Biochemist: The target is archaemetzincin from Pyrobaculum aerophilum: MRPRITVVAPSRIKPLEIPEFTTIWQFKDIDISHFLDLARGQCRADKVVEALSNGVKSPTVYVLDCDGYYPGLNFVFGLAVPVLKTAVVFTARLVGPRFEERLVKEITHEAGHLYGLAHCANPSCVMYFSNSLLDTDRKSPYFCPKCRENLARIL

The starting nanobody, numbered sequentially, is: QLQLVESGGGLVQAGGSMRLSCAASGTIDGYIVGWHRQAPGKQRELVAKIVFTVTFYDDSVKGRFTISRDNTKNTVYLQMNSLKVEDTAVYYCAAQDLLRPELLYWGQGTQVTVSS

Structural biologist: Every structure and outcome here is a computed prediction, untested by experiment.

Biochemist: Does D29→E + L98→G in the nanobody hurt or help binding?

Structural biologist: It is predicted to hurt badly. In the starting design, D29 in CDR1 forms a salt bridge with target R44, and L98 in CDR3 rests against target V81. Glutamate lengthens the acidic side chain and glycine removes the hydrophobic one, but the variant cannot be placed reliably, so neither swap can be singled out.

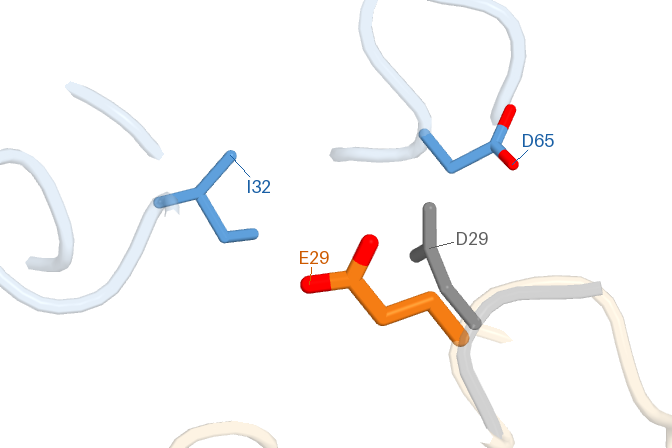
D29→E with target I32 and D65, the old binder overlaid on the new pose (old side chain gray, new orange, target residues blue). Dashes in these pictures mark polar contacts in a single prediction; the discussion ignores those that don't recur across predictions.

Biochemist: So if I introduce V51→Y + T53→Y, does binding go down?

Structural biologist: Yes, predicted binding drops sharply. In CDR2, V51 nestles among target V81, V83 and L84, while T53 grazes target E50. Tyrosine may be too bulky for that hydrophobic patch, though the new pose is too uncertain to tell.

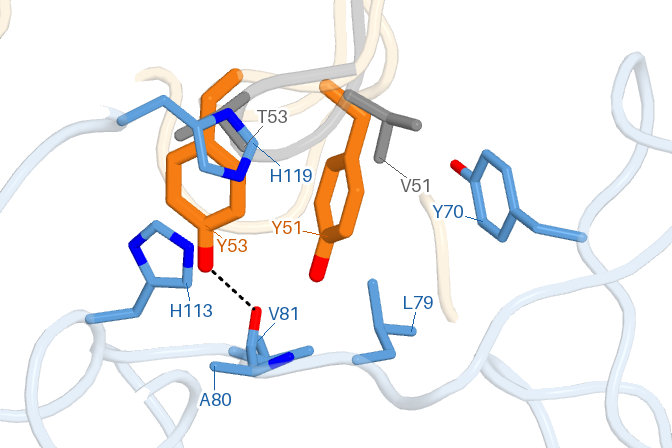
V51→Y + T53→Y with target Y70, L79, V81 and H113, the old binder overlaid on the new pose.

Biochemist: Would the I32→W variant bind less well than the running best?

Structural biologist: Yes, far less well in the prediction. The binder's I32 only brushes target V81 and V83, so there is little contact to lose. Perhaps the large indole crowds the interface, but no dependable pose confirms that.

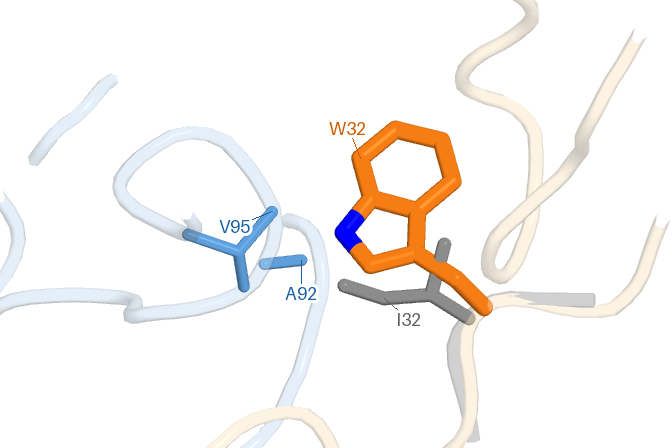
I32→W with target A92 and V95, the old binder overlaid on the new pose.

Biochemist: How would you describe the impact of V51→Y + R100→T?

Structural biologist: Strongly negative, by prediction. Tyrosine again replaces the compact valine, and threonine replaces an arginine lying against target F129. The new contacts are uncertain. Two poor trials cast suspicion on V51→Y, although neither isolates it.

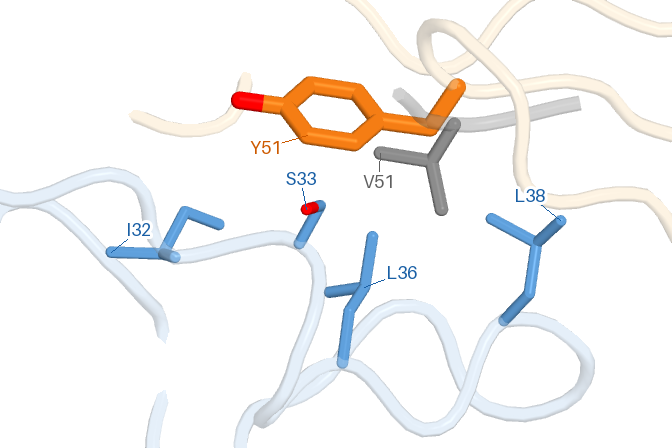
V51→Y with target I32, S33, L36 and L38, the old binder overlaid on the new pose.

Biochemist: Does the F56→Y variant bind less well than the running best?

Structural biologist: Yes, its computed binding is weaker. F56 in CDR2 covers V83 and L84 on a target helix. Tyrosine only skims V83, although the binder's L99 gains target L73. The added hydroxyl probably suits this nonpolar surface poorly.

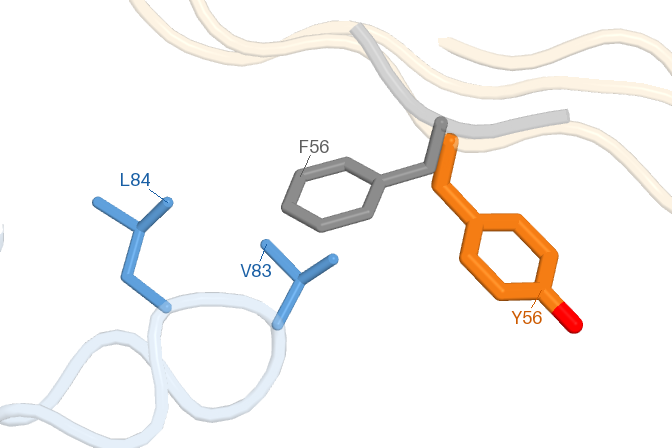
F56→Y with target V83 and L84.

Biochemist: Does R100→F + P101→Q hurt or help?

Structural biologist: It hurts predicted binding, so the starting design remains the running best. F100 keeps target F129 and adds L73 and H119. Q101 trades proline's contact with target H113 for P82 and a hydrogen bond to the A80 backbone. Meanwhile, the binder's E102 loses its hydrogen bonds to target H119. Proline's rigidity may have held CDR3 in position.

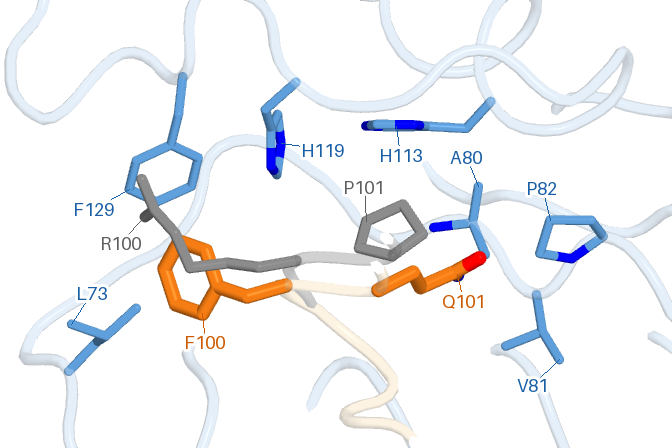
R100→F + P101→Q with target L73, A80, P82, H113, H119 and F129.

Biochemist: If I introduce G30→L, does binding go down?

Structural biologist: No, it is predicted to go up. Glycine in CDR1 hardly reaches target Y70, whereas leucine lies against target D46, Y70 and P71, plausibly burying surface that was left open. This becomes the running best.

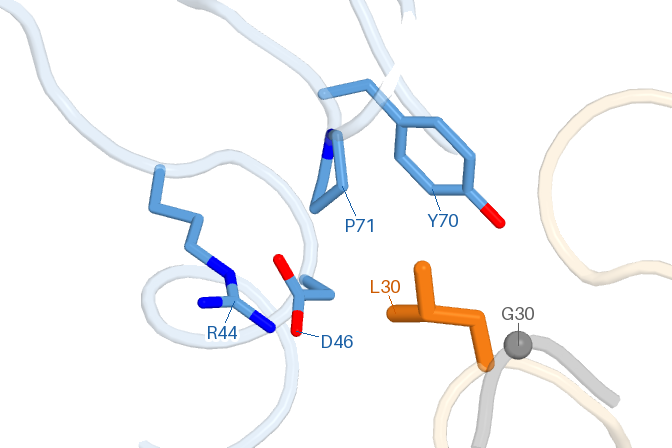
G30→L with target R44, D46, Y70 and P71.

Biochemist: Would adding D97→V + L99→V make it bind less well?

Structural biologist: Yes, much less well, as modelled. The binder's L99 reaches target Y70, V76, L79 and F129, and the shorter valine keeps only Y70 and L79. Its neighbor R100 also loses target F129. Binder position 97 makes no stable contact either way, though it could affect the loop's shape.

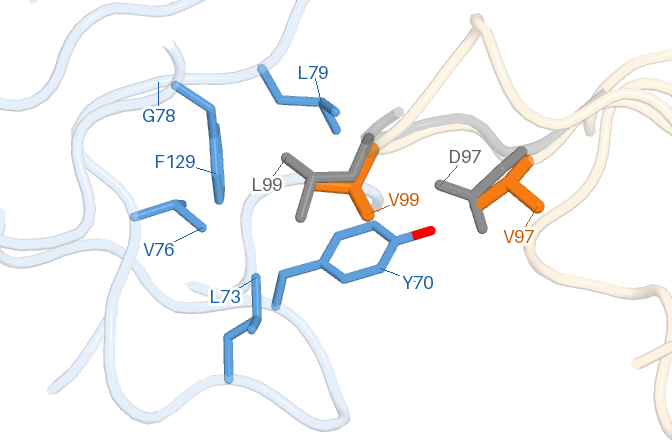
D97→V + L99→V with target Y70, V76, L79 and F129.

Biochemist: What is the impact of L99→V + R100→W?

Structural biologist: Negative, the prediction says. W100 spreads beyond target F129 to L73 and H119, but V99 gives up target V76 and L79. The wider aromatic contact may not repay the shortened reach next door.

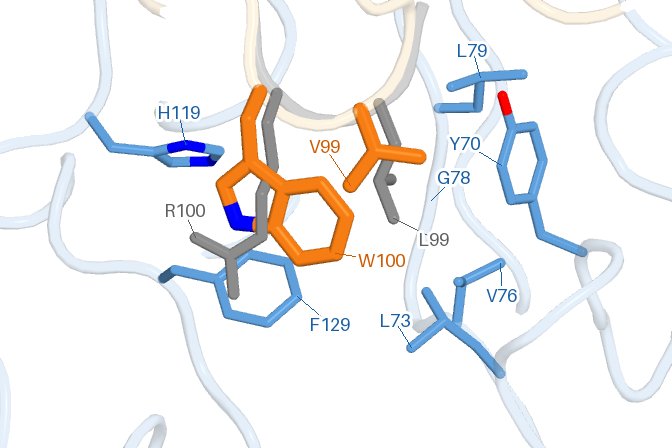
L99→V + R100→W with target L73, V76, L79, H119 and F129.

Biochemist: Does the L98→Y + R100→Q variant bind less well than the running best?

Structural biologist: Yes, the predicted loss is large. Binder position 98 shifts from target V81 to Y70, and position 100 from target F129 to H119. The binder's K49 and V54 also let go of target V83 and L84, suggesting that changes in CDR3 can loosen CDR2's hold.

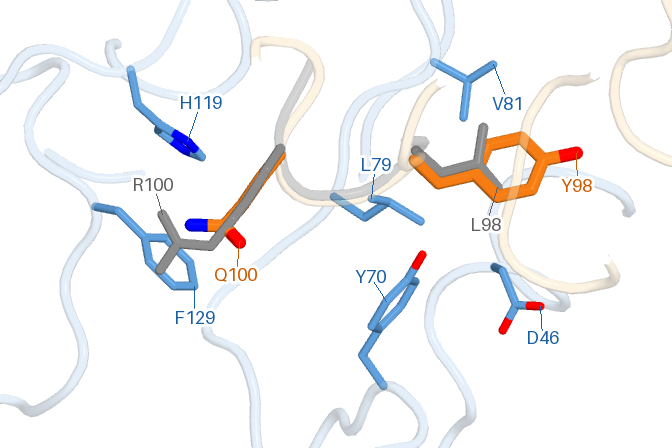
L98→Y + R100→Q with target Y70, V81, H119 and F129.

Biochemist: Tell me whether T53→S + R100→F hurts or helps.

Structural biologist: It helps predicted binding, and both swaps join the running best. F100 meets target H119 as well as F129, and a phenyl ring plausibly suits those aromatic neighbors. Serine sheds threonine's faint contact with target E50. The contacts point toward F100, but the credit cannot be separated.

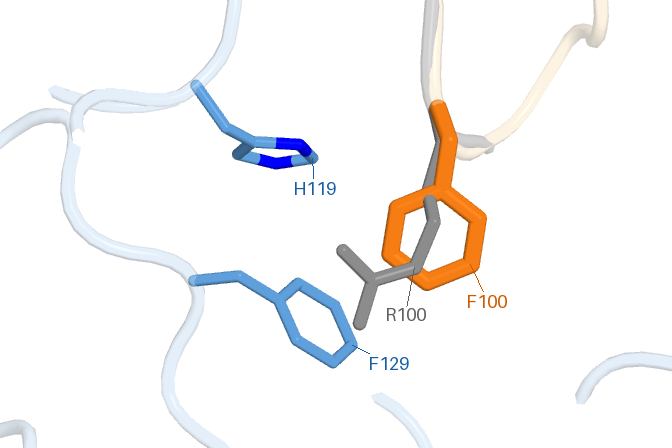
R100→F with target H119 and F129.

Biochemist: So if I introduce I32→L + V54→I, does binding go down?

Structural biologist: No, computed binding rises, and both swaps are carried forward. Binder position 32 still just brushes target V83, position 54 still leans on target L84, and the binder's L98 loses target V81. These contacts don't explain the gain.

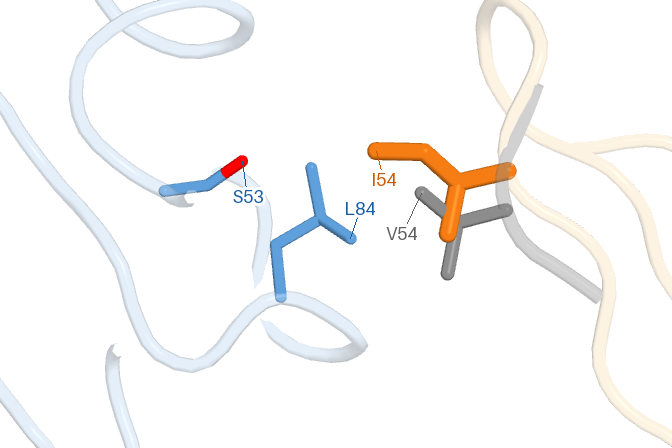
V54→I with target S53 and L84.

Biochemist: Would the L30→G + I54→V variant bind less well than the running best?

Structural biologist: No, it is expected to bind about as well, and the running best stays. Glycine gives up target D46 and P71 and only grazes Y70. Valine still meets target L84, and the binder's L98 regains target V81. So L30 and I54 seem dispensable as a pair in this background, despite L30's earlier benefit.

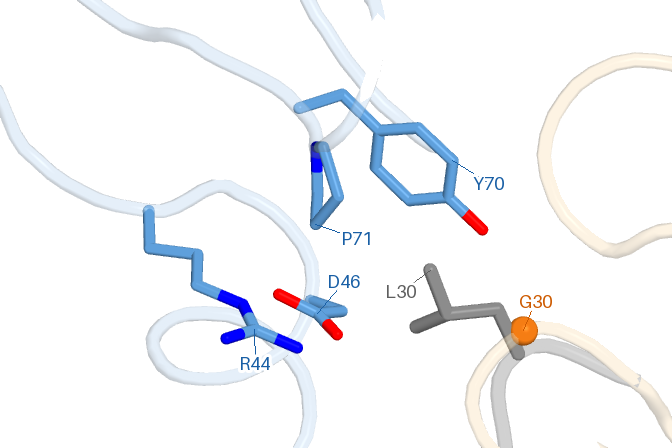
L30→G with target R44, D46, Y70 and P71.

Biochemist: How would you describe the impact of D97→F?

Structural biologist: Negative, according to the prediction. Aspartate lightly touches target Y70, while phenylalanine finds no lasting partner. The binder's S53 gains hydrogen bonds to target E50, but its L30, V51 and L99 lose target P71, V83 and V76, respectively. D97 may therefore support the interface indirectly, by shaping CDR3.

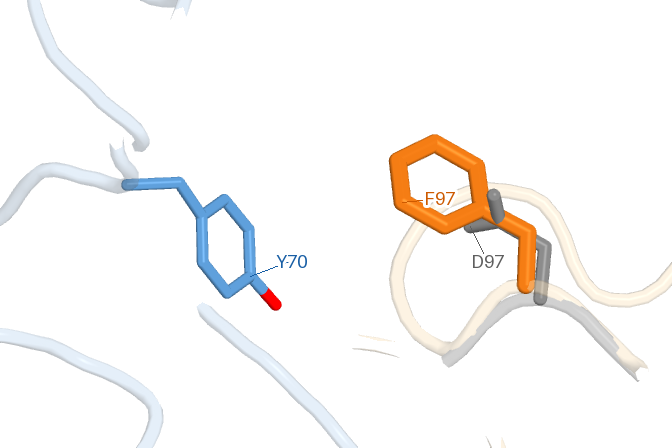
D97→F with target Y70.

Biochemist: Does the L99→H + F100→I variant bind less well than the running best?

Structural biologist: Yes, modelled binding is much weaker. H99 picks up target L73 but loses L79, while I100 loses target F129 and scarcely reaches H119. Both a polar ring in a hydrophobic site and the missing phenyl ring could contribute.

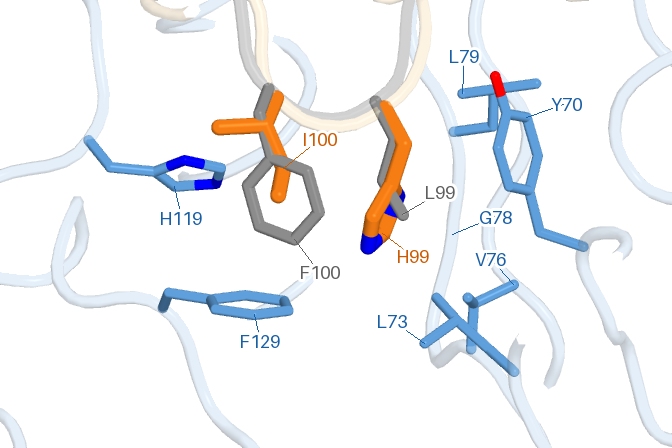
L99→H + F100→I with target L73, L79, H119 and F129.

Biochemist: Does L99→Y + F100→M hurt or help?

Structural biologist: It is predicted to hurt greatly, and the nanobody sits differently. Y99 leaves leucine's site for target A80, P82, H113, A118 and H119, hydrogen bonding to the A80 backbone. M100 exchanges target H119 and F129 for A118. Tyrosine may not fit the original site, and the new contacts apparently don't compensate.

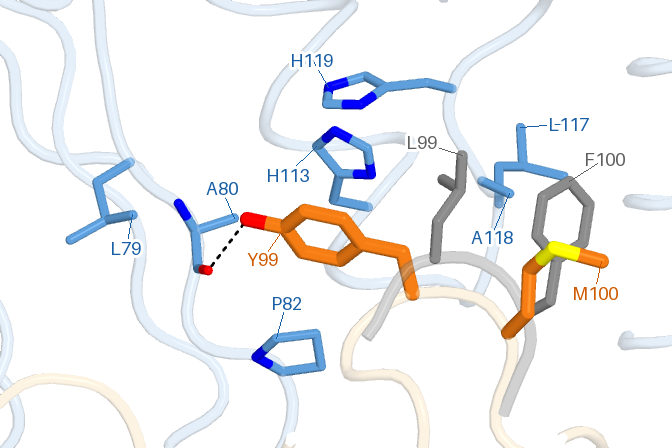
L99→Y + F100→M with target A80, P82, H113, A118 and H119, the old binder overlaid on the new pose.

Biochemist: If I introduce L99→K, does binding go down?

Structural biologist: No, predicted binding holds steady, and the running best keeps leucine. Lysine retains target Y70, V76, L79 and F129, adds L73, and hydrogen bonds to the G78 backbone. Its flexible hydrocarbon stem probably stands in for leucine, while the hydrogen bond may offset the cost of tucking away a charge.

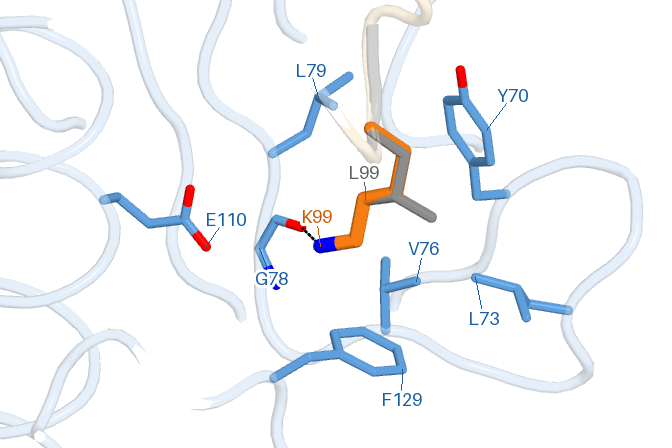
L99→K with target Y70, L73, V76, G78, L79 and F129.

Biochemist: Which design is best overall?

Structural biologist: The one carrying G30→L + I32→L + T53→S + V54→I + R100→F. It is predicted to bind far better than the start, with a confidently modelled interface: QLQLVESGGGLVQAGGSMRLSCAASGTIDLYLVGWHRQAPGKQRELVAKIVFSITFYDDSVKGRFTISRDNTKNTVYLQMNSLKVEDTAVYYCAAQDLLFPELLYWGQGTQVTVSS

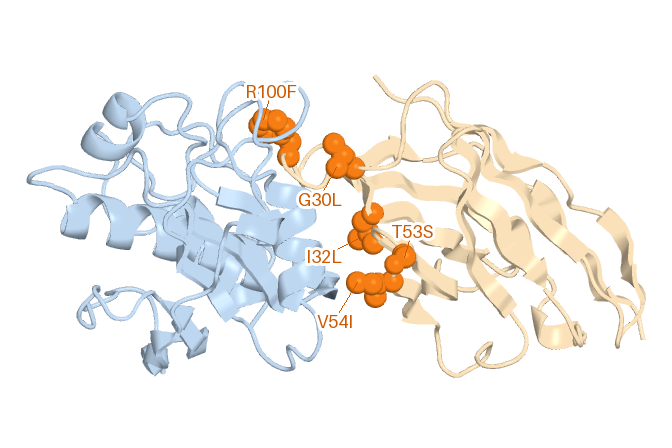
The final complex, with the target pale blue, the binder pale orange and side chains that differ from the start as orange spheres.

Biochemist: What does this target want from a binder?

Structural biologist: The predictions favor hydrophobic cover over two areas. Around target V81, V83 and L84, CDR2 supplies a compact valine at 51, phenylalanines at 52 and 56, and isoleucine or valine at 54. Against target Y70, V76, L79 and F129, CDR3 does best with a long, nonaromatic side chain at 99, either leucine or lysine.

Alongside it, they favor the binder's F100 against target H119 and F129, P101 against target H113, and E102 hydrogen bonding to target H119. Leucine at binder position 30 can add contact around target Y70, though its value seems to depend on the background.

They argue against tryptophan at binder position 32, tyrosine at 56 and phenylalanine at 97. Less certainly, because those swaps come in pairs, they also discourage tyrosine at 51, valine or a ring at 99, and replacing L98 or P101.